Q: The target is a HEPN domain-containing protein: MNQDKIIKDLVCKWIKKAKNDLLSAERELSFEDPITDVVCFHCQQSAEKYLKAFLVHHQVYFPMTHRILELLELCATIDLSFREELEDADILTDYAVELRYPDIWLETGIEESKEALEIAKKVKEFVLKKLGVESDKNTKQNQT

The starting nanobody, numbered sequentially along its chain, is: EVQLVESGGGLVQAGGSLRLSCVASGITYSGHLKAWYRQPPGNERDWVATIGRRRTKYADSVKGRFTVSRDNAKNTLYLQMNSLEPEDTATYYCWDGYYDIWGQGTLVTVSS

Here is the predicted structure of the unmutated complex.
């Protein structure tokens, strides 16, 4: 009971941070001249945090990493559909690195940032469905 | 442990060509951002070229002469350098963005 509440609270914290990153990406993209690199970065951060929320829910250890495929492989040890459905989300991994190395920065464009946003939204919806947050009016049922 | 090893450097006359290789060992994920840098003698390390999943980008000084490419099955990054000039003399380094690591470099000397 207390341990389940602690885990649930931590999962909620990860989801909140992931939602804030996605909101930041959406807001920036909505401007007339958006900073598309910032959009892509927040898309990567959102996807990373949603995957970490799933791992926390299942009490699976994960290293400090920005590598989306590494997180997907860990999720797949619990549910193989993560690898099957979300493998393409690993394209987001580069966006965590590009902002740290301005010399090698590959300028992103609007279409690339829109694609990144769609991928991040797909990760969000997939993770929330697996956690029973948006498709289940009672996220605590356990029953069948 | 991931390590990068560059090779293919050497002495070449101006107008000549060289192909550099960077072989990665211990890599599980190879389709990501990679780059070449160079450090001319007595100078700072300068960016040369980047290869990402969809695009490549080149420093102005090498556009049209250098081509970056990769073979993901062999975990190898390449730099084809054509029409070499003495100003291209430098130690060339590869960088892997997935692991954020550098190789030890390979020396290219272009004689006039």
């Amino acid at each position: 009971m207390n341990q389940d509440k602690i885990i649930k609270d931590l999962v909620c914290k990860w989801i909140k941070k992931a939602k804030n990153d996605l909101l930041s990406a959406e807001r920036e993209l909505s401007f007339e001249d958006p900073i598309t690199d910032v959009v892509c970065f927040h898309c990567q951060q959102s996807a990373e945090k949603y995957l970490k929320a799933f791992l926390v829910h299942h009490q699976v250890y994960f290293p400090m990493t920005h590598r989306i495929l590494e997180l997907l492989e860990l999720c797949a040890t619990i549910d193989l559909s993560f690898r099957e459905e979300l493998e393409d989300a690993d394209i987001l991994t580069d966006y965590a690195v590009e902002l740290r190395y301005p010399d090698i920065w590959l300028e992103t464009g609007i279409e690339e940032s829109k694609e990144a946003l769609e991928i991040a939204k797909k990760v969000k919806e997939f993770v929330l469905k697996k956690l029973g947050v948006e498709s289940d009016k009672n996220t605590k049922q356990n029953q069948t | 442990e991931v390590q990068l090893v560059e090779s293919g450097g050497g002495l070449v006359q101006a107008g000549g060509s060289l192909r550099l290789s960077c072989v990665a060992s211990g890599i599980t994920y190879s389709g990501h951002l990679k780059a070449w840098y160079r450090q001319p003698p007595g100078n700072e390390r300068d960016w040369v070229a980047t290869i990402g999943r969809r695009r490549t980008k080149y420093a102005d000084s090498v556009k049209g002469r250098f081509t970056v490419s990769r073979d993901n099955a062999k975990n190898t990054l390449y730099l084809q350098m054509n029409s070499l000039e003495p100003e291209d003399t430098a130690t060339y380094y590869c960088w892997d963005g997935y692991y954020d690591i550098w190789g030890q470099g390979t020396l290219v000397t272009v004689s006039s």

Every structure and binding effect discussed here is computed, not measured.

What do the binder mutations His32→Asn in CDR1 and Tyr98→Lys in CDR3 do?

A: Predicted affinity decreases sharply, so the starting design remains the reference. Its His32 hydrogen-bonds to the target's Asp90 and Asp94, while Tyr98 rests against target Arg67 and Thr93. The mutant has no reliably modelled pose. Asparagine may be too short to bridge the aspartates, and Arg67 may repel lysine, but the effects cannot be separated.

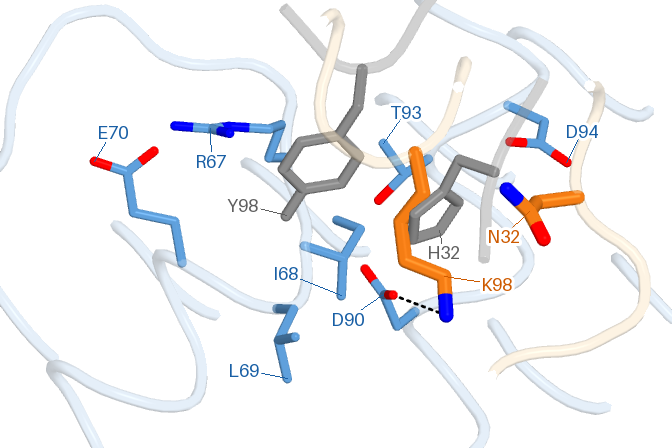
His32→Asn and Tyr98→Lys, with old side chains gray, new ones orange, and target residues including Arg67, Asp90 and Asp94 blue. In every panel, a dashed line is a polar contact in that particular model; the text goes by what most predictions agree on, which may be fewer bonds.

Q: What about Gly31→Asn in CDR1 with Arg54→Leu in CDR2?

A: This mutant ranks better and becomes the reference. Asn31 grazes target Asp94, where glycine has no stable contact. Position 54 trades a salt bridge with target Glu115 for packing against Glu112, and binder Tyr29 leaves target Leu69. Leucine against a glutamate's carbon stem may be worth more than the ion pair, though Asn31 could also contribute.

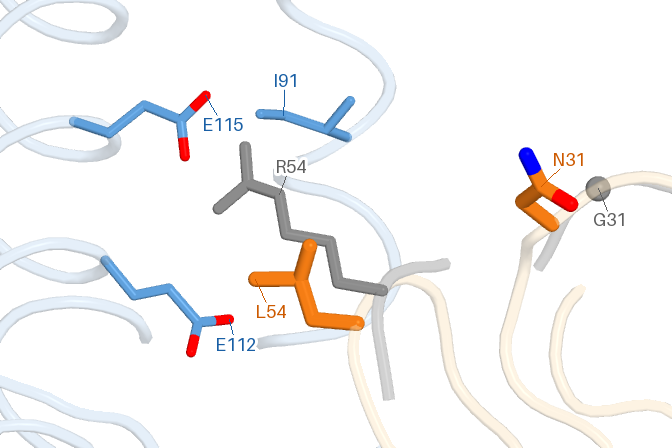
Arg54→Leu and Gly31→Asn with target Ile91, Glu112 and Glu115.

Q: And Leu54→Arg together with Trp95→Met in CDR3?

A: Computed binding goes down. Arg54 regains the salt bridge to target Glu115 while still touching Glu112. Met95 keeps tryptophan's contacts with target Tyr101 and Ile104 but misses Val97, and binder Tyr37 picks up target Asp103. Either the thinner packing or the returning arginine could be responsible.

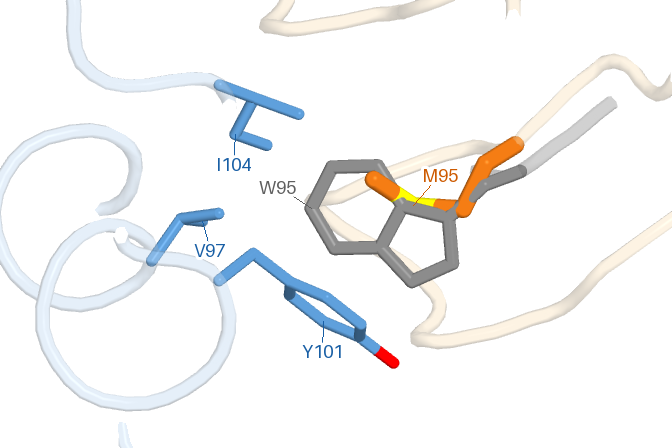
Trp95→Met beside target Val97, Tyr101 and Ile104.

Q: How does Asn31→Arg fare with Arg55→Phe in CDR2?

A: The pair is expected to hurt. Arg31 gains a salt bridge to target Asp88 and contact with Ile91. Phe55 still lies against target Leu106, but cannot reproduce arginine's hydrogen bond to the Glu107 backbone or its salt bridge to Glu112. Among other shifts, binder Trp47 loses target Asp103 and Ile104. The losses plausibly outweigh the gains.

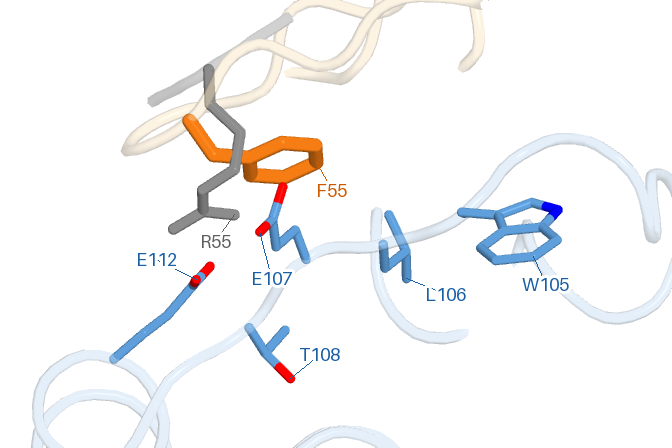
Arg55→Phe with target Leu106, Glu107 and Glu112.

Q: What happens with His32→Tyr plus Lys57→Val in CDR2?

A: Predicted affinity is far lower, and no dependable pose emerges. Tyrosine may be too bulky for histidine's place at target Asp90 and Asp94. Valine's side chain also cannot replace lysine's hydrogen bond to the backbone of target Trp105, so either mutation could matter.

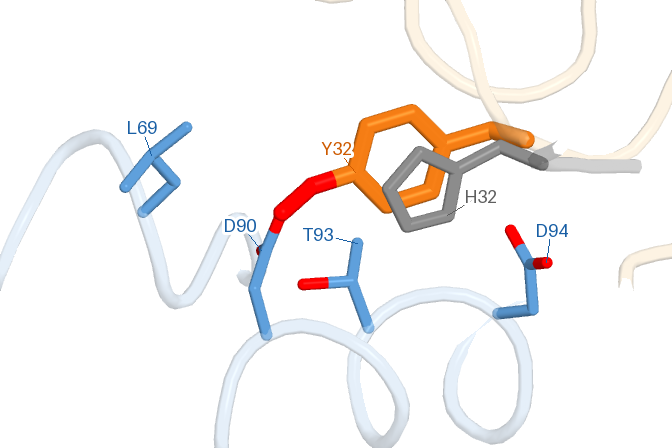
His32→Tyr near target Leu69, Asp90, Thr93 and Asp94.

Q: Suppose CDR2 takes Arg53→Tyr and Leu54→Arg?

A: That ranks worse than the reference. Tyr53 still sits against target Ile91 but gives up the salt bridge to Glu115. Arg54 takes over that bridge, without leucine's packing on target Glu112. Moving the charge along the loop apparently does not compensate.

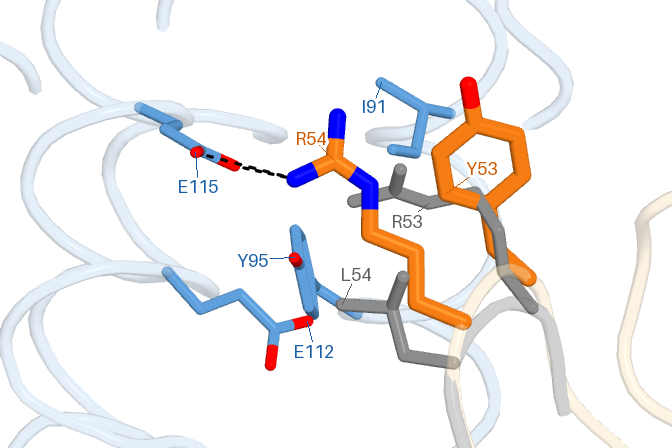
Arg53→Tyr and Leu54→Arg with target Ile91, Glu112 and Glu115.

Q: What of Leu33→Pro in CDR1 with Arg53→Leu?

A: Computed binding goes down steeply, and the mutant cannot be placed with confidence. In the reference, Leu33 nestles among target Val97, Ile104 and Leu106, and its backbone hydrogen-bonds to Asp94. Proline lacks an amide hydrogen and constrains the backbone, which could disrupt this arrangement. Leu53 also lacks the charge to pair with target Glu115.

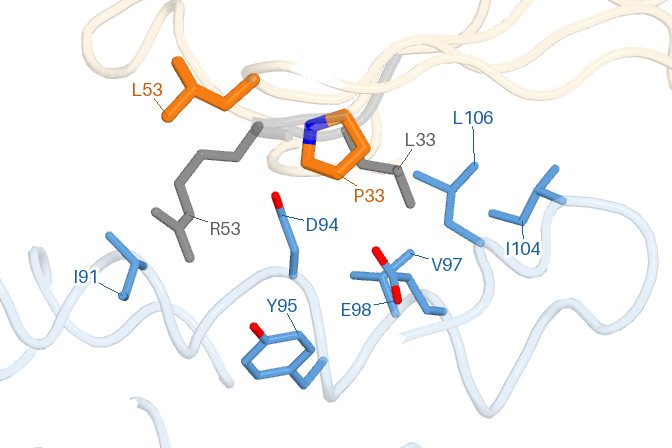
Leu33→Pro and Arg53→Leu laid onto the reference's pose, with target Ile91, Asp94, Val97 and Leu106.

Q: And Asn31→Gly combined with Leu33→Arg?

A: It ranks far worse, again without a trustworthy pose. Glycine gives up only a glancing contact with target Asp94 and is tolerated in the starting design. The likelier cause is arginine's long, charged side chain in leucine's largely hydrophobic site.

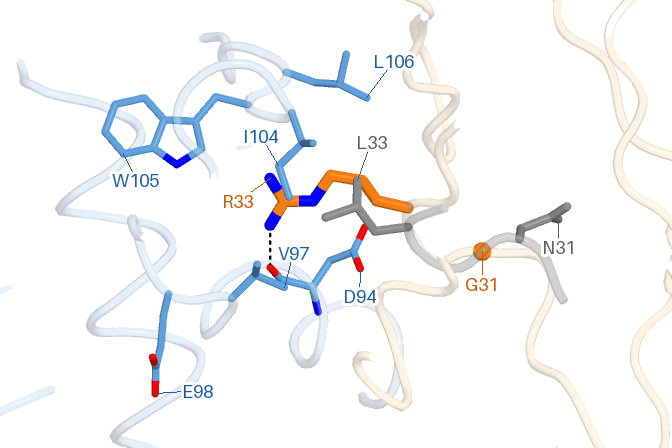
Leu33→Arg and Asn31→Gly with target Asp94, Val97, Ile104 and Leu106.

Q: What do Leu54→Met and Arg55→Glu do?

A: Predicted affinity decreases. Met54 finds no lasting contact to replace leucine's with target Glu112. Glu55 only brushes target Leu106 and Glu107, losing arginine's hydrogen bond and salt bridge. A negative charge probably sits poorly beside these target glutamates.

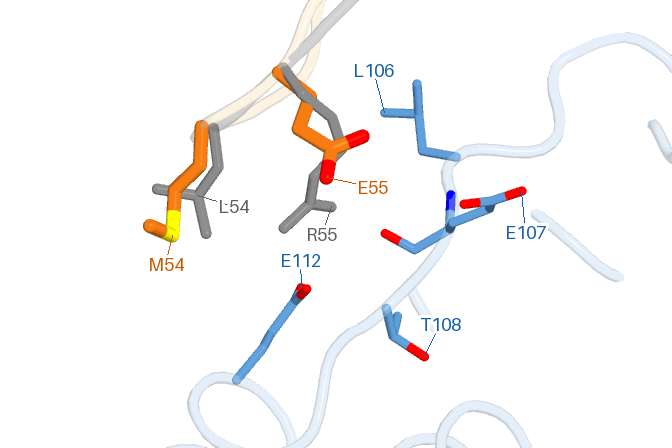
Leu54→Met and Arg55→Glu near target Leu106, Glu107 and Glu112.

Q: How about Leu33→Ile with Arg55→Lys?

A: Computed binding is essentially unchanged, and the reference stays. Ile33 keeps the backbone hydrogen bond to target Asp94 and packing on Leu106, but loses Val97, Glu98 and Ile104. Lys55 keeps the bond to the backbone of target Glu107, without the Glu112 salt bridge. The retained interactions may be the more important ones.

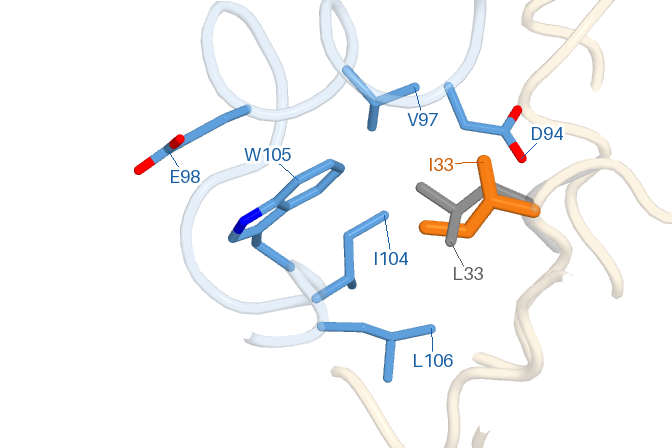
Leu33→Ile among target Asp94, Val97, Ile104 and Leu106.

Q: What follows from Arg55→Asn and Lys57→Ser?

A: Predicted affinity increases, making this the new reference. Asn55 keeps the bond to the backbone of target Glu107 and replaces the Glu112 salt bridge with a hydrogen bond. Ser57 bonds to the target backbone at Glu107 as well as Trp105, and packs against Trp105 instead of Leu106.

Binder Trp47 and Thr50 also reach target Trp105, and binder Gly97 bonds to target Arg100, although some contacts disappear, including binder Tyr98's backbone bond to target Arg67. Short polar side chains may let CDR2 settle closer to the target's loop.

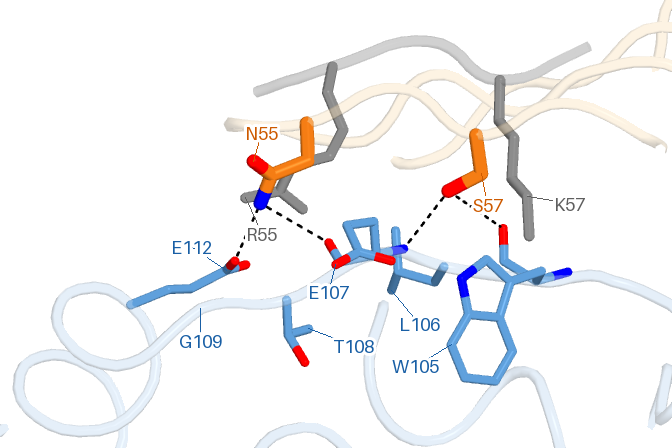
Arg55→Asn and Lys57→Ser with target Trp105, Glu107 and Glu112.

Q: In CDR3, what about Trp95→Leu with Gly97→Ala?

A: Computed binding goes up, and both mutations join the reference. Leu95 touches only target Tyr101, giving up Val97 and Ile104, while binder Leu33 gains contact with Ile104. Ala97 keeps the backbone bond to target Arg100 and adds packing against Tyr101. Binder Ser57 loses its bond to target Glu107. Leucine and alanine's methyl group may together fit the tyrosine ring better.

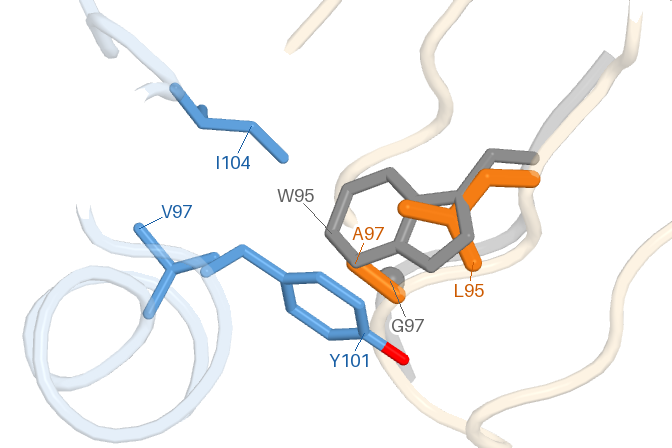
Trp95→Leu and Gly97→Ala beside target Val97, Tyr101 and Ile104.

Q: And Asn55→Gly with Leu95→Trp?

A: Predicted affinity is much lower. Gly55 loses asparagine's hydrogen bonds to target Glu107 and Glu112. Trp95 recovers target Val97 and Ile104, but binder Leu33 loses Val97, binder Ala97 loses target Tyr101, and binder Thr50 no longer bonds to target Trp105. The large ring may displace its neighbours while glycine loosens CDR2.

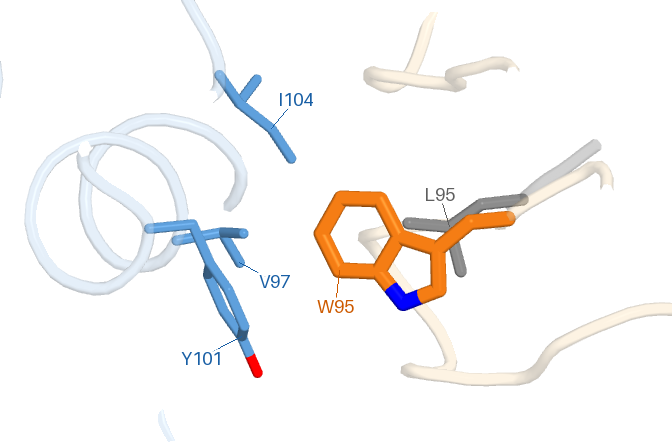
Leu95→Trp with target Val97, Tyr101 and Ile104.

Q: What if Asn55→Gly comes with Ala97→Asn?

A: This combination is expected to hurt. Gly55 again has no steady partner, though binder Ser57 regains its bond to target Glu107. Asn97 touches target Val97 in place of alanine's contacts with Arg100 and Tyr101. Both Gly55 mutants rank worse, suggesting that Asn55's hydrogen bonds matter, but neither isolates them.

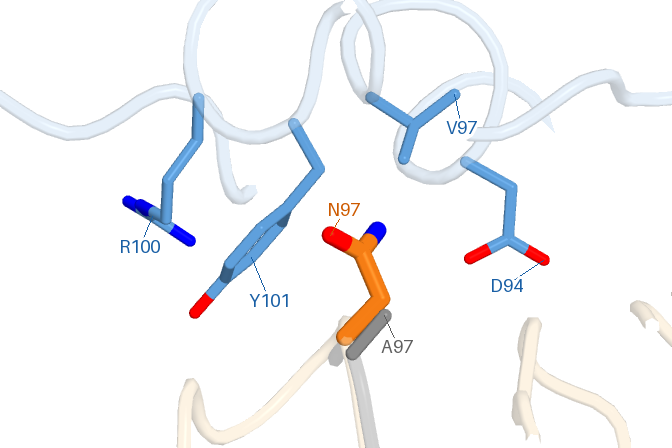
Ala97→Asn near target Val97, Arg100 and Tyr101.

Q: How does Leu33→Arg do alongside Tyr98→Asn?

A: It ranks far worse. Arg33 keeps the backbone bond to target Asp94 and forms a salt bridge with Glu98, but loses Val97. Asn98 makes only a backbone bond to target Arg67, whereas tyrosine covers Arg67, Asp90 and Thr93 and hydrogen-bonds to Asp90. Binder His32 and Tyr37 also lose their bonds to target Asp94 and Asp103, respectively. The new ion pair seems a poor exchange.

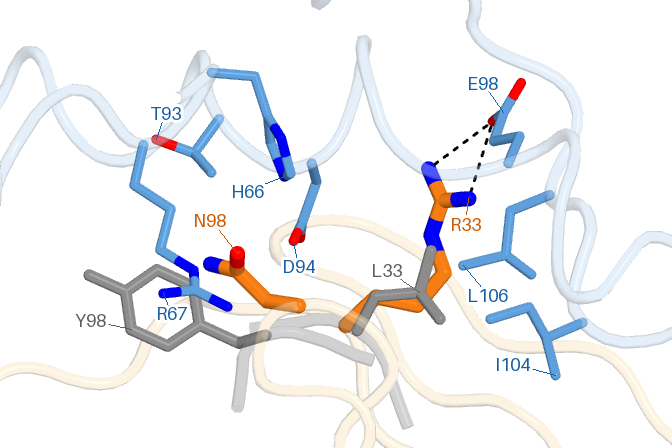
Leu33→Arg and Tyr98→Asn with target Arg67, Thr93, Asp94 and Glu98.

Q: Which design is best overall?

A: The one carrying Gly31→Asn, Arg54→Leu, Arg55→Asn, Lys57→Ser, Trp95→Leu and Gly97→Ala. It ranks far better than the start, with a confidently predicted interface: EVQLVESGGGLVQAGGSLRLSCVASGITYSNHLKAWYRQPPGNERDWVATIGRLNTSYADSVKGRFTVSRDNAKNTLYLQMNSLEPEDTATYYCLDAYYDIWGQGTLVTVSS

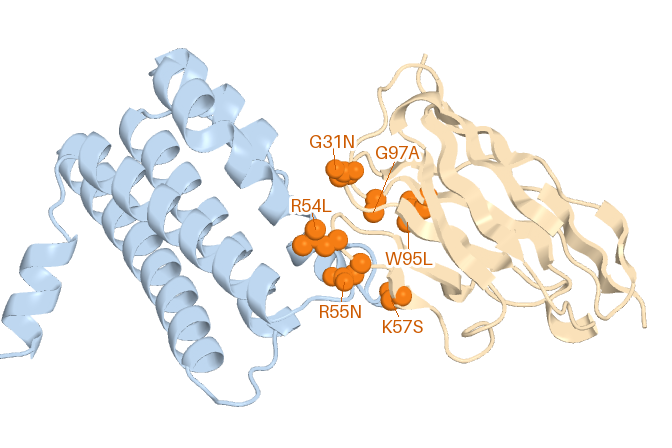
The final complex, with the target pale blue, the binder pale orange and side chains that differ from the start as orange spheres.

Q: What does this target want from a binder?

A: The mutations come in pairs, so single-position preferences are inferences. Against the target's helical residues Asp90 to Val97, the predictions favor hydrogen-bonding histidine at binder position 32, leucine or isoleucine at 33, and tyrosine at 98.

Along the target's Trp105 to Glu107 loop, they favor short polar side chains that can bond to its backbone, as binder Asn55 and Ser57 do. Nearby, binder Arg53 pairs with target Glu115, and binder Leu54 rests on target Glu112. Target Tyr101 appears to suit compact nonpolar residues at binder positions 95 and 97, while framework Tyr37 and Trp47 cover target Asp103 and Ile104.

The predictions disfavor mutants that replace binder His32 or Tyr98, put proline or arginine at 33, or put phenylalanine, glutamate or glycine at 55. Although the site is rich in acidic residues, they favor close packing and hydrogen bonds over added arginines.